The target was a probable leucine-rich repeat receptor-like serine/threonine-protein kinase, At3g14840, from rosids; the sequence used may represent a single domain. The binding site spanned a short strand, a short helix and neighboring loops, and the binder was a 124-residue nanobody (VHH).

Target sequence: MTALTSLSIATNSFSGPIPKELGNLKELTMLAFGSNNFSGTLPPELGNLVKLKELYMDSCRFSGEIPSTFAKLTNMQLL

Starting nanobody: QVQLVESVGGLVQPGDSLRLSCAASGPTFGIYFMAWFRQVPGKEREFVSHINTGGRTNYADSVEGRFTISRDSAKRTVYLQMNTLAPEDTAAYYCAAFYSHRLSSGLSLLRWSWGQGTLVTVSS

This is the structural model for those sequences.
Amino acid sequence: MTALTSLSIATNSFSGPIPKELGNLKELTMLAFGSNNFSGTLPPELGNLVKLKELYMDSCRFSGEIPSTFAKLTNMQLL
Amino acid sequence: QVQLVESVGGLVQPGDSLRLSCAASGPTFGIYFMAWFRQVPGKEREFVSHINTGGRTNYADSVEGRFTISRDSAKRTVYLQMNTLAPEDTAAYYCAAFYSHRLSSGLSLLRWSWGQGTLVTVSS
Repeated sequence: MTALTSLSIATNSFSGPIPKELGNLKELTMLAFGSNNFSGTLPPELGNLVKLKELYMDSCRFSGEIPSTFAKLTNMQLL
Repeated sequence: QVQLVESVGGLVQPGDSLRLSCAASGPTFGIYFMAWFRQVPGKEREFVSHINTGGRTNYADSVEGRFTISRDSAKRTVYLQMNTLAPEDTAAYYCAAFYSHRLSSGLSLLRWSWGQGTLVTVSS
């Protein structure tokens, strides 16, 4: 089992939706998928990444609302 | 960066109601949620409620049916109406905003901004 804590696939030509299976990487503290052609809505499963401190998703084609599950990502402010 | 200013809390008796407000200022374009959290000393901060830009609301089980979150988007203000207050609701209440923050590098990242907190005490 991977204990991956950092994942970047940014600055590529990926398209289509973000895979909901990224929500299985529960040890992630950083996730970057910006500067791609990703589209569709963000999967609510990304809210499972409760250890996240940084999320970079700029310069993509996402639509819809930010999932309500993202309210669980409270470590992104580092009190 | 987004700045949040909370109303003054208070000391109330069981069964009373209290309304908190929180005004957001600064680059509010990127706000996705406004939310309330609360913290009892010695315990972890817990989620109370949030409201997104589309007006959809969510509540913690412990407050659902008693608390109502609402907003005035013209004033960038969120409210928490707290009814049927009980001693268990005694806590510091924090307003929060989940938003996209632009760095000087040009990258943007998601983060919470927090108010300073306001104390609500329900006497026993």

All structures and binding effects described here were predicted by computation, not measured experimentally. Residues are numbered sequentially along each chain rather than by an antibody scheme, and every replacement was in the nanobody.

In the starting model, CDR3 lay against the target's strand at L55 and Y56 and reached its hydrophobic residues M57, F70 and M76. CDR1 covered target I66, while CDR2 made polar contacts with target E65. This design served as the first running best.

The first candidate, L110G/R111M, was predicted to destabilize the complex. In CDR3, L110 had packed against target L55, M57 and F70 and shared a main-chain hydrogen bond with L55, whereas R111 only grazed target M76. The candidate could not be placed reliably on the target. Glycine probably removed useful hydrophobic bulk and loosened the loop, but the two replacements were not separated.

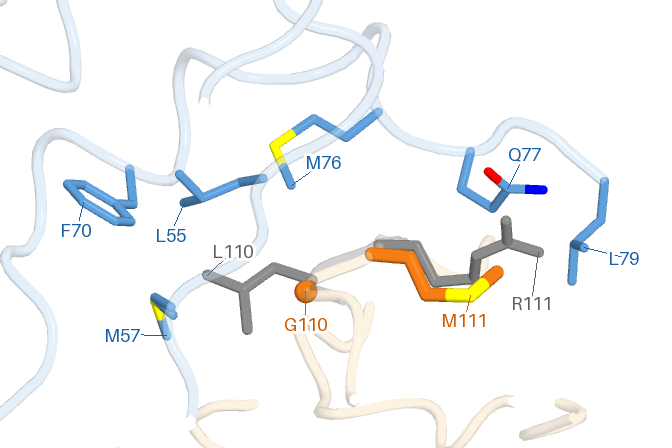
L110G/R111M near target L55, M57, F70 and M76, with old side chains in gray, new ones in orange and target residues in blue. Each close-up shows one of several predicted models, with close polar atoms joined by dashes; a bond that most other predictions lack is treated as absent in the text.

With R56K/L110V, predicted affinity fell. R56 in CDR2 had formed a salt bridge with target E65. Lysine keeps the charge but offers fewer hydrogen bonds, and valine reaches less far than leucine. Either could have mattered, and no dependable binding geometry emerged to distinguish them.

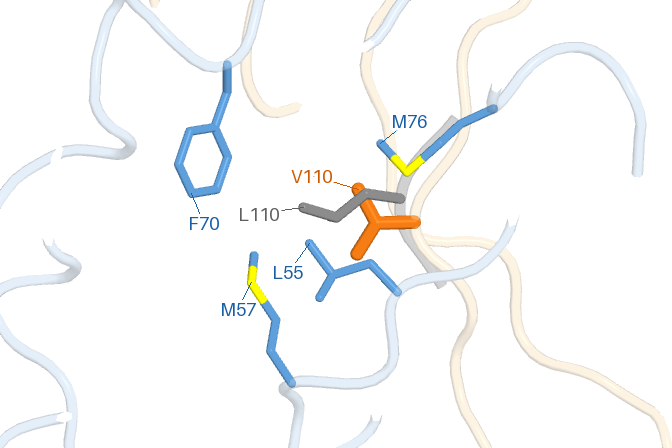
L110V beside target L55, M57, F70 and M76.

L107M/R111T was predicted to stabilize the complex and became the running best. M107 rested on target Y56, as leucine had. T111 replaced a marginal contact with a hydrogen bond to the target's Q77 backbone and packing against its L78. Elsewhere, nanobody S108 met target D58, and framework W114 left target Q77. The compact threonine may have fitted better than arginine, although neither CDR3 replacement was tested alone.

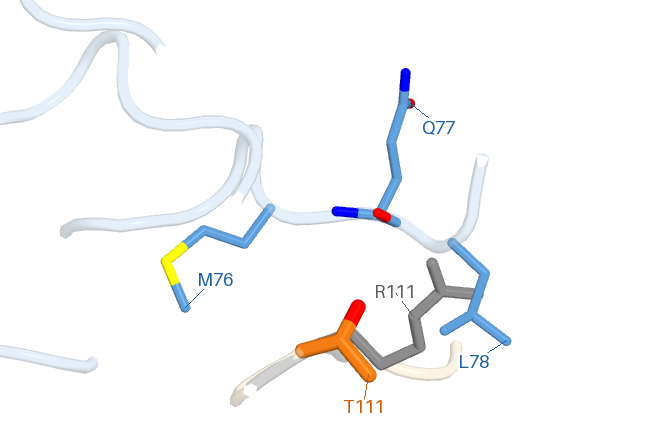
R111T with target M76, Q77 and L78.

L109I left predicted affinity about the same and was not kept. At this CDR3 position, isoleucine preserved leucine's contact with target Y56 and added one with target E54, without evident benefit.

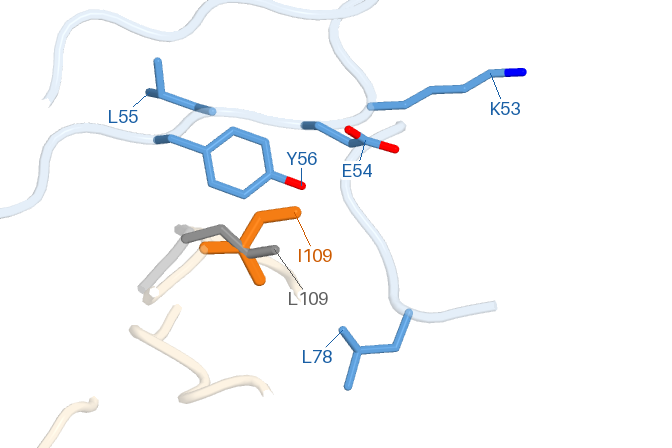
L109I near target E54, Y56 and L78.

S108A made no appreciable difference to predicted stability, and serine was retained. Both small side chains lay against target D58, suggesting that the hydroxyl contributed little in this design.

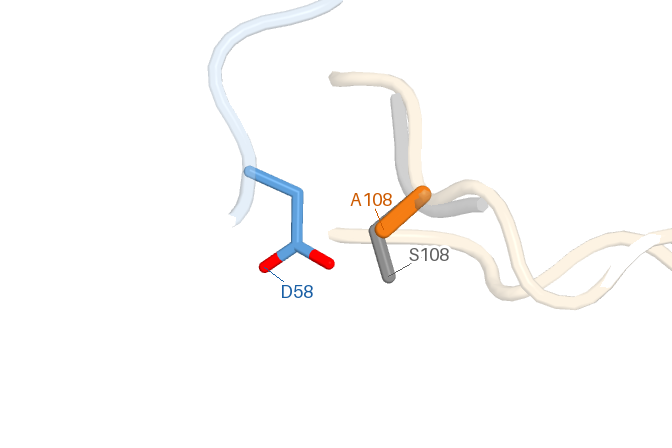
S108A next to target D58.

Predicted affinity rose with L109R, which was carried forward. Where leucine had touched only target Y56, arginine packed along the target's E54, Y56 and L78, formed a salt bridge with E54 and hydrogen-bonded to the backbone at K53 and Q77. Its long aliphatic stem and charged tip plausibly suited this mixed nonpolar and polar surface.

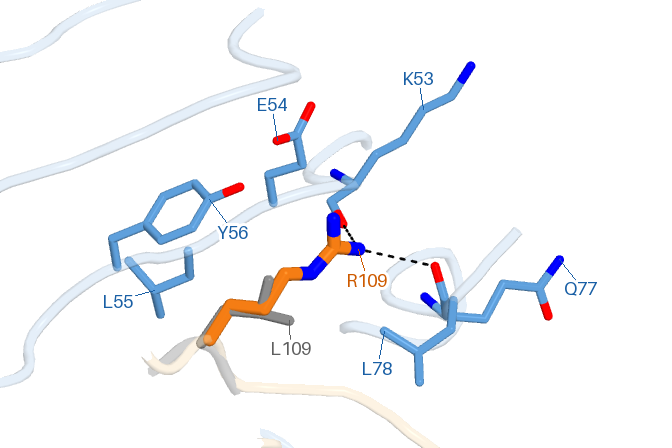
L109R among target K53, E54, Y56, Q77 and L78.

R109Y was predicted to destabilize the complex strongly. Tyrosine still contacted target Y56 and L78 but lost the backbone hydrogen bonds and all contact with target E54. Nanobody F33 also shifted from target I66 and S68 to A71. A rigid ring apparently could not follow the path taken by arginine.

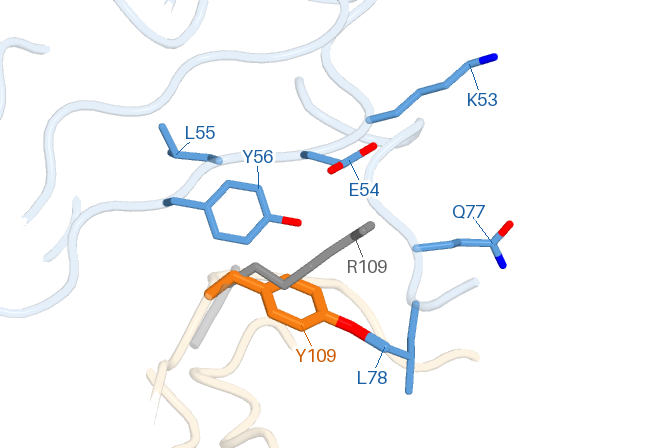
R109Y with target E54, Y56, Q77 and L78.

For F33I, in CDR1, predicted affinity fell. Phenylalanine had packed against target I66 and S68, whereas isoleucine merely brushed target I66 and P67. The shorter, branched side chain probably lacked the reach to cover this surface.

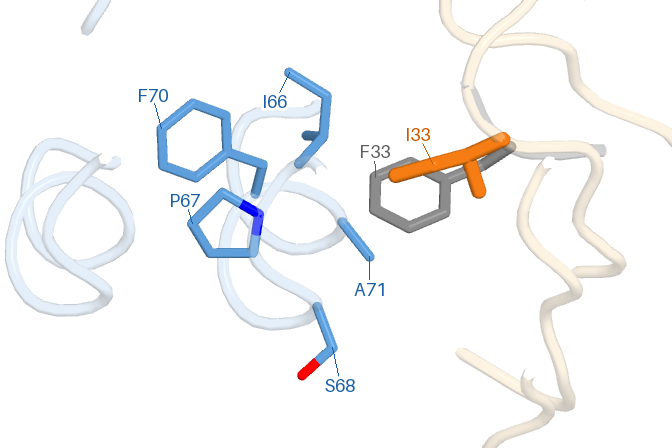
F33I near target I66, P67 and S68.

H101Q/R109L brought a steep fall in predicted affinity. The pair removed both a CDR3 histidine that rested on target L78 and the arginine's polar network. No reliable complex was obtained, so the loss could not be traced to particular contacts or to either replacement.

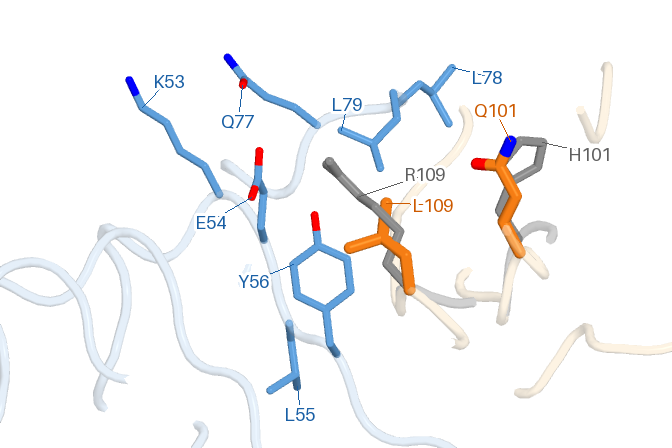
H101Q/R109L around target E54, Y56 and L78.

Predicted affinity fell sharply with R109N. Asparagine hydrogen-bonded to the target backbone at L55 and Q77 and touched Y56, but no longer contacted the target's E54 or L78. Among other shifts, nanobody F98 lost target M76. Hydrogen bonds from a short side chain seemed insufficient to replace arginine's interactions.

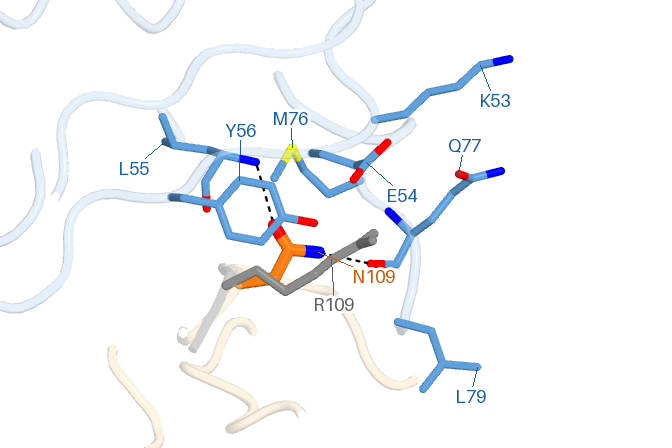
R109N beside target E54, L55, Y56 and Q77.

The candidate H101D/R109I was predicted to destabilize the complex greatly, and its binding mode was uncertain. Aspartate put a negative charge where histidine had met the hydrophobic target L78, and isoleucine could not form a salt bridge with target E54. This pair alone did not reveal which change mattered more.

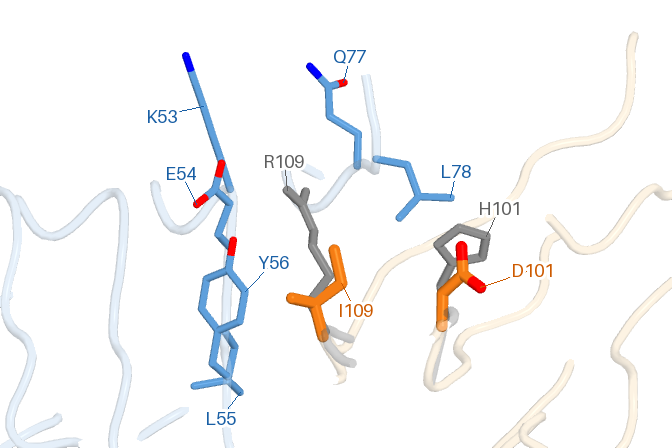
H101D/R109I near target E54, Y56 and L78.

With Y32Q, in CDR1, predicted affinity fell. Glutamine still touched target I66, but nanobody F33 moved from target I66 and S68 to A71, and nanobody L110 lost its packing against target L55. The tyrosine may have helped seat the surrounding interface.

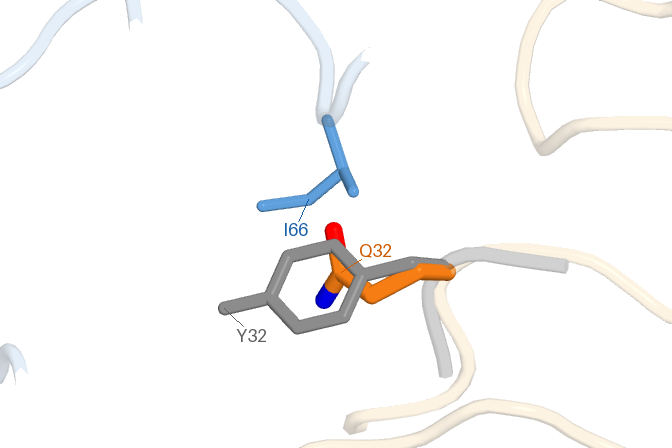
Y32Q next to target I66.

Y32R/F33G was predicted to destabilize the complex. R32 maintained contact with target I66, but G33 made no lasting contact, and nanobody R109 lost its salt bridge to target E54. New packing of framework F37 and F47 against target A71 did not compensate. The result agreed with the single replacements, which had suggested that both CDR1 rings were useful.

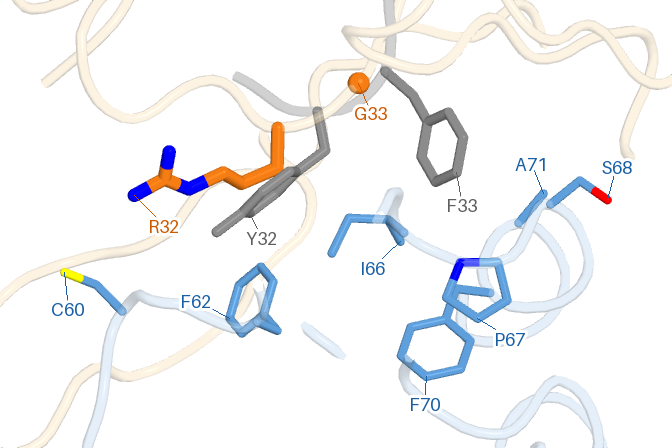
Y32R/F33G with target I66, P67, S68, F70 and A71.

Predicted affinity rose with L110W, giving a new running best. Tryptophan preserved the main-chain hydrogen bond to target L55 and the packing against L55 and M57. It gave up target F70 but reached the target's I66 and D58, hydrogen-bonding to the latter. The indole, a broad hydrophobic ring with an NH donor, plausibly suited a nonpolar patch bordered by an acid. Nanobody Y32 also gained contact with target E65 and a hydrogen bond to the I66 backbone, while nanobody R109 lost its bonds to target K53 and Q77.

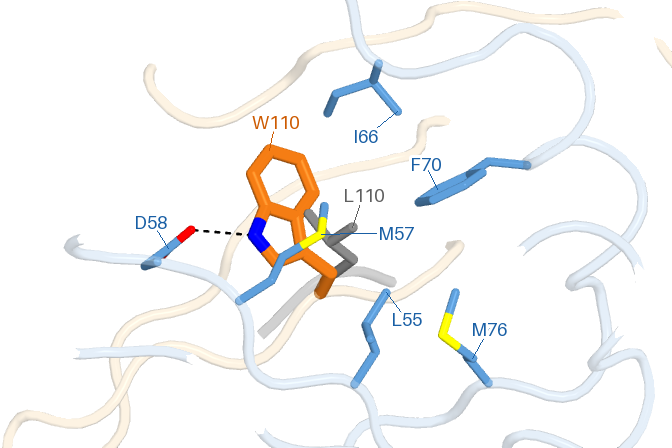
L110W among target L55, M57, D58, I66 and F70.

Y32F/Y99W was predicted to destabilize the complex severely and yielded no trustworthy arrangement of the two chains. Phenylalanine lacked the hydroxyl that had probably bonded to the target's I66 backbone. Tryptophan added bulk at a CDR3 position that had scarcely reached target L78 and might have disturbed the loop. Their separate effects remained unknown.

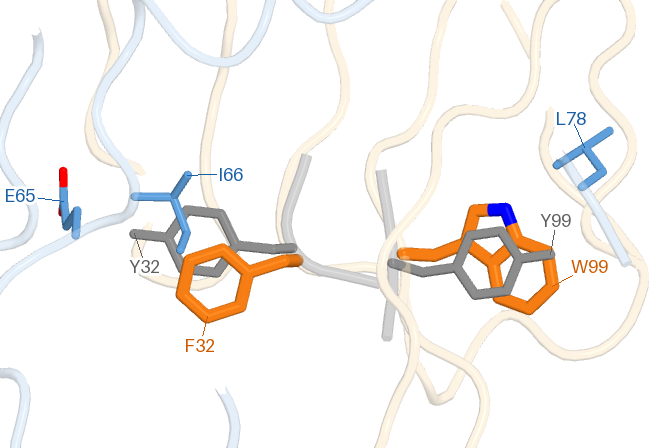
Y32F/Y99W with target E65, I66 and L78.

When S108A was made in the W110-containing running best, predicted affinity fell sharply. S108 now hydrogen-bonded to target D58, and alanine kept only the packing. That aspartate also lost its hydrogen bond from nanobody S100 and its packing with W110. The previously neutral replacement had probably become costly because the serine had joined a network around D58.

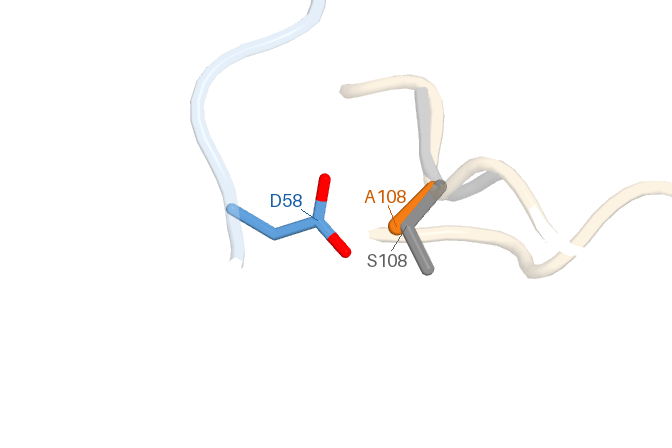
S108A beside target D58.

R109I alone left predicted affinity essentially unchanged, and arginine was retained. Isoleucine packed against target E54 and Y56 without the salt bridge, the hydrogen bonds or the contact with target L78. Charge therefore appeared dispensable in this background, although the contacts did not explain why those losses cost so little. The result cast suspicion on H101D in the earlier pair, but that candidate had lacked W110.

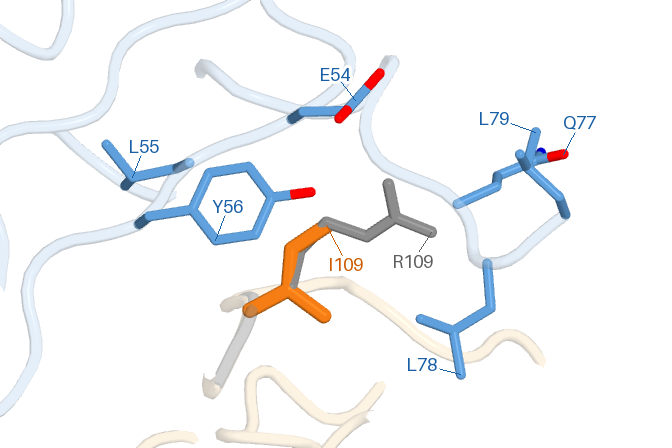
R109I near target E54, Y56 and L78.

R109F was predicted to destabilize the complex strongly. Phenylalanine lay against target Y56, L78 and L79 but, like tyrosine, lost target E54. Since isoleucine had been tolerated in the same background, ring shape was a likelier cause than the missing charge.

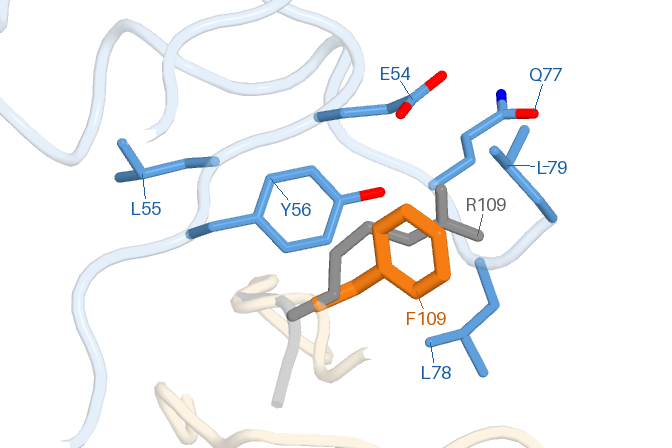
R109F with target E54, Y56, L78 and L79.

The best design overall carried L107M/L109R/L110W/R111T, all in CDR3. Its predicted affinity was far above that of the starting nanobody, and its interface was modelled with confidence.

Final nanobody: QVQLVESVGGLVQPGDSLRLSCAASGPTFGIYFMAWFRQVPGKEREFVSHINTGGRTNYADSVEGRFTISRDSAKRTVYLQMNTLAPEDTAAYYCAAFYSHRLSSGMSRWTWSWGQGTLVTVSS

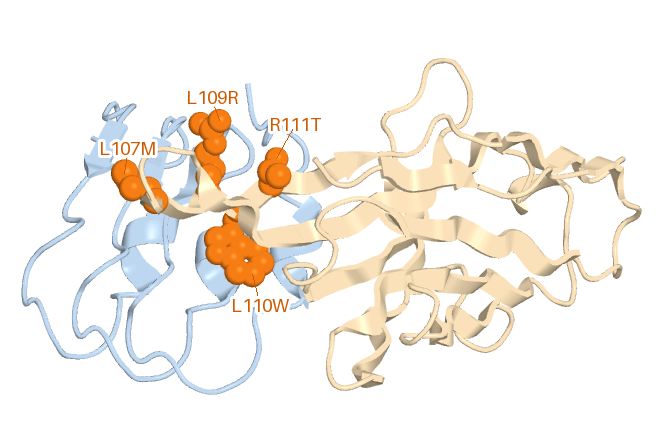
The final complex, with the target in pale blue, the nanobody in pale orange and side chains differing from the start as orange spheres.

Overall, the predictions favored a CDR3 bonded through its backbone to target L55, with tryptophan at nanobody position 110 covering the target's L55, M57 and I66 and hydrogen-bonding to D58. Alongside that tryptophan, position 108 needed its serine hydroxyl for the same aspartate. Position 109 favored arginine against target E54 and Y56, with isoleucine comparable once W110 was present. Nanobody M107 and T111 were favored as a pair, against target Y56 and M76–L78, respectively. In CDR1, the predictions favored keeping aromatic Y32 and F33 over target I66.

The replacements to avoid, by these predictions, were tyrosine, phenylalanine or asparagine at 109, removal of either CDR1 ring, and alanine at 108 beside W110. Smaller residues at 110, Y32F, Y99W, and changes to nanobody H101 (on target L78) or R56 (on target E65) also looked unfavorable, but were examined only in combinations.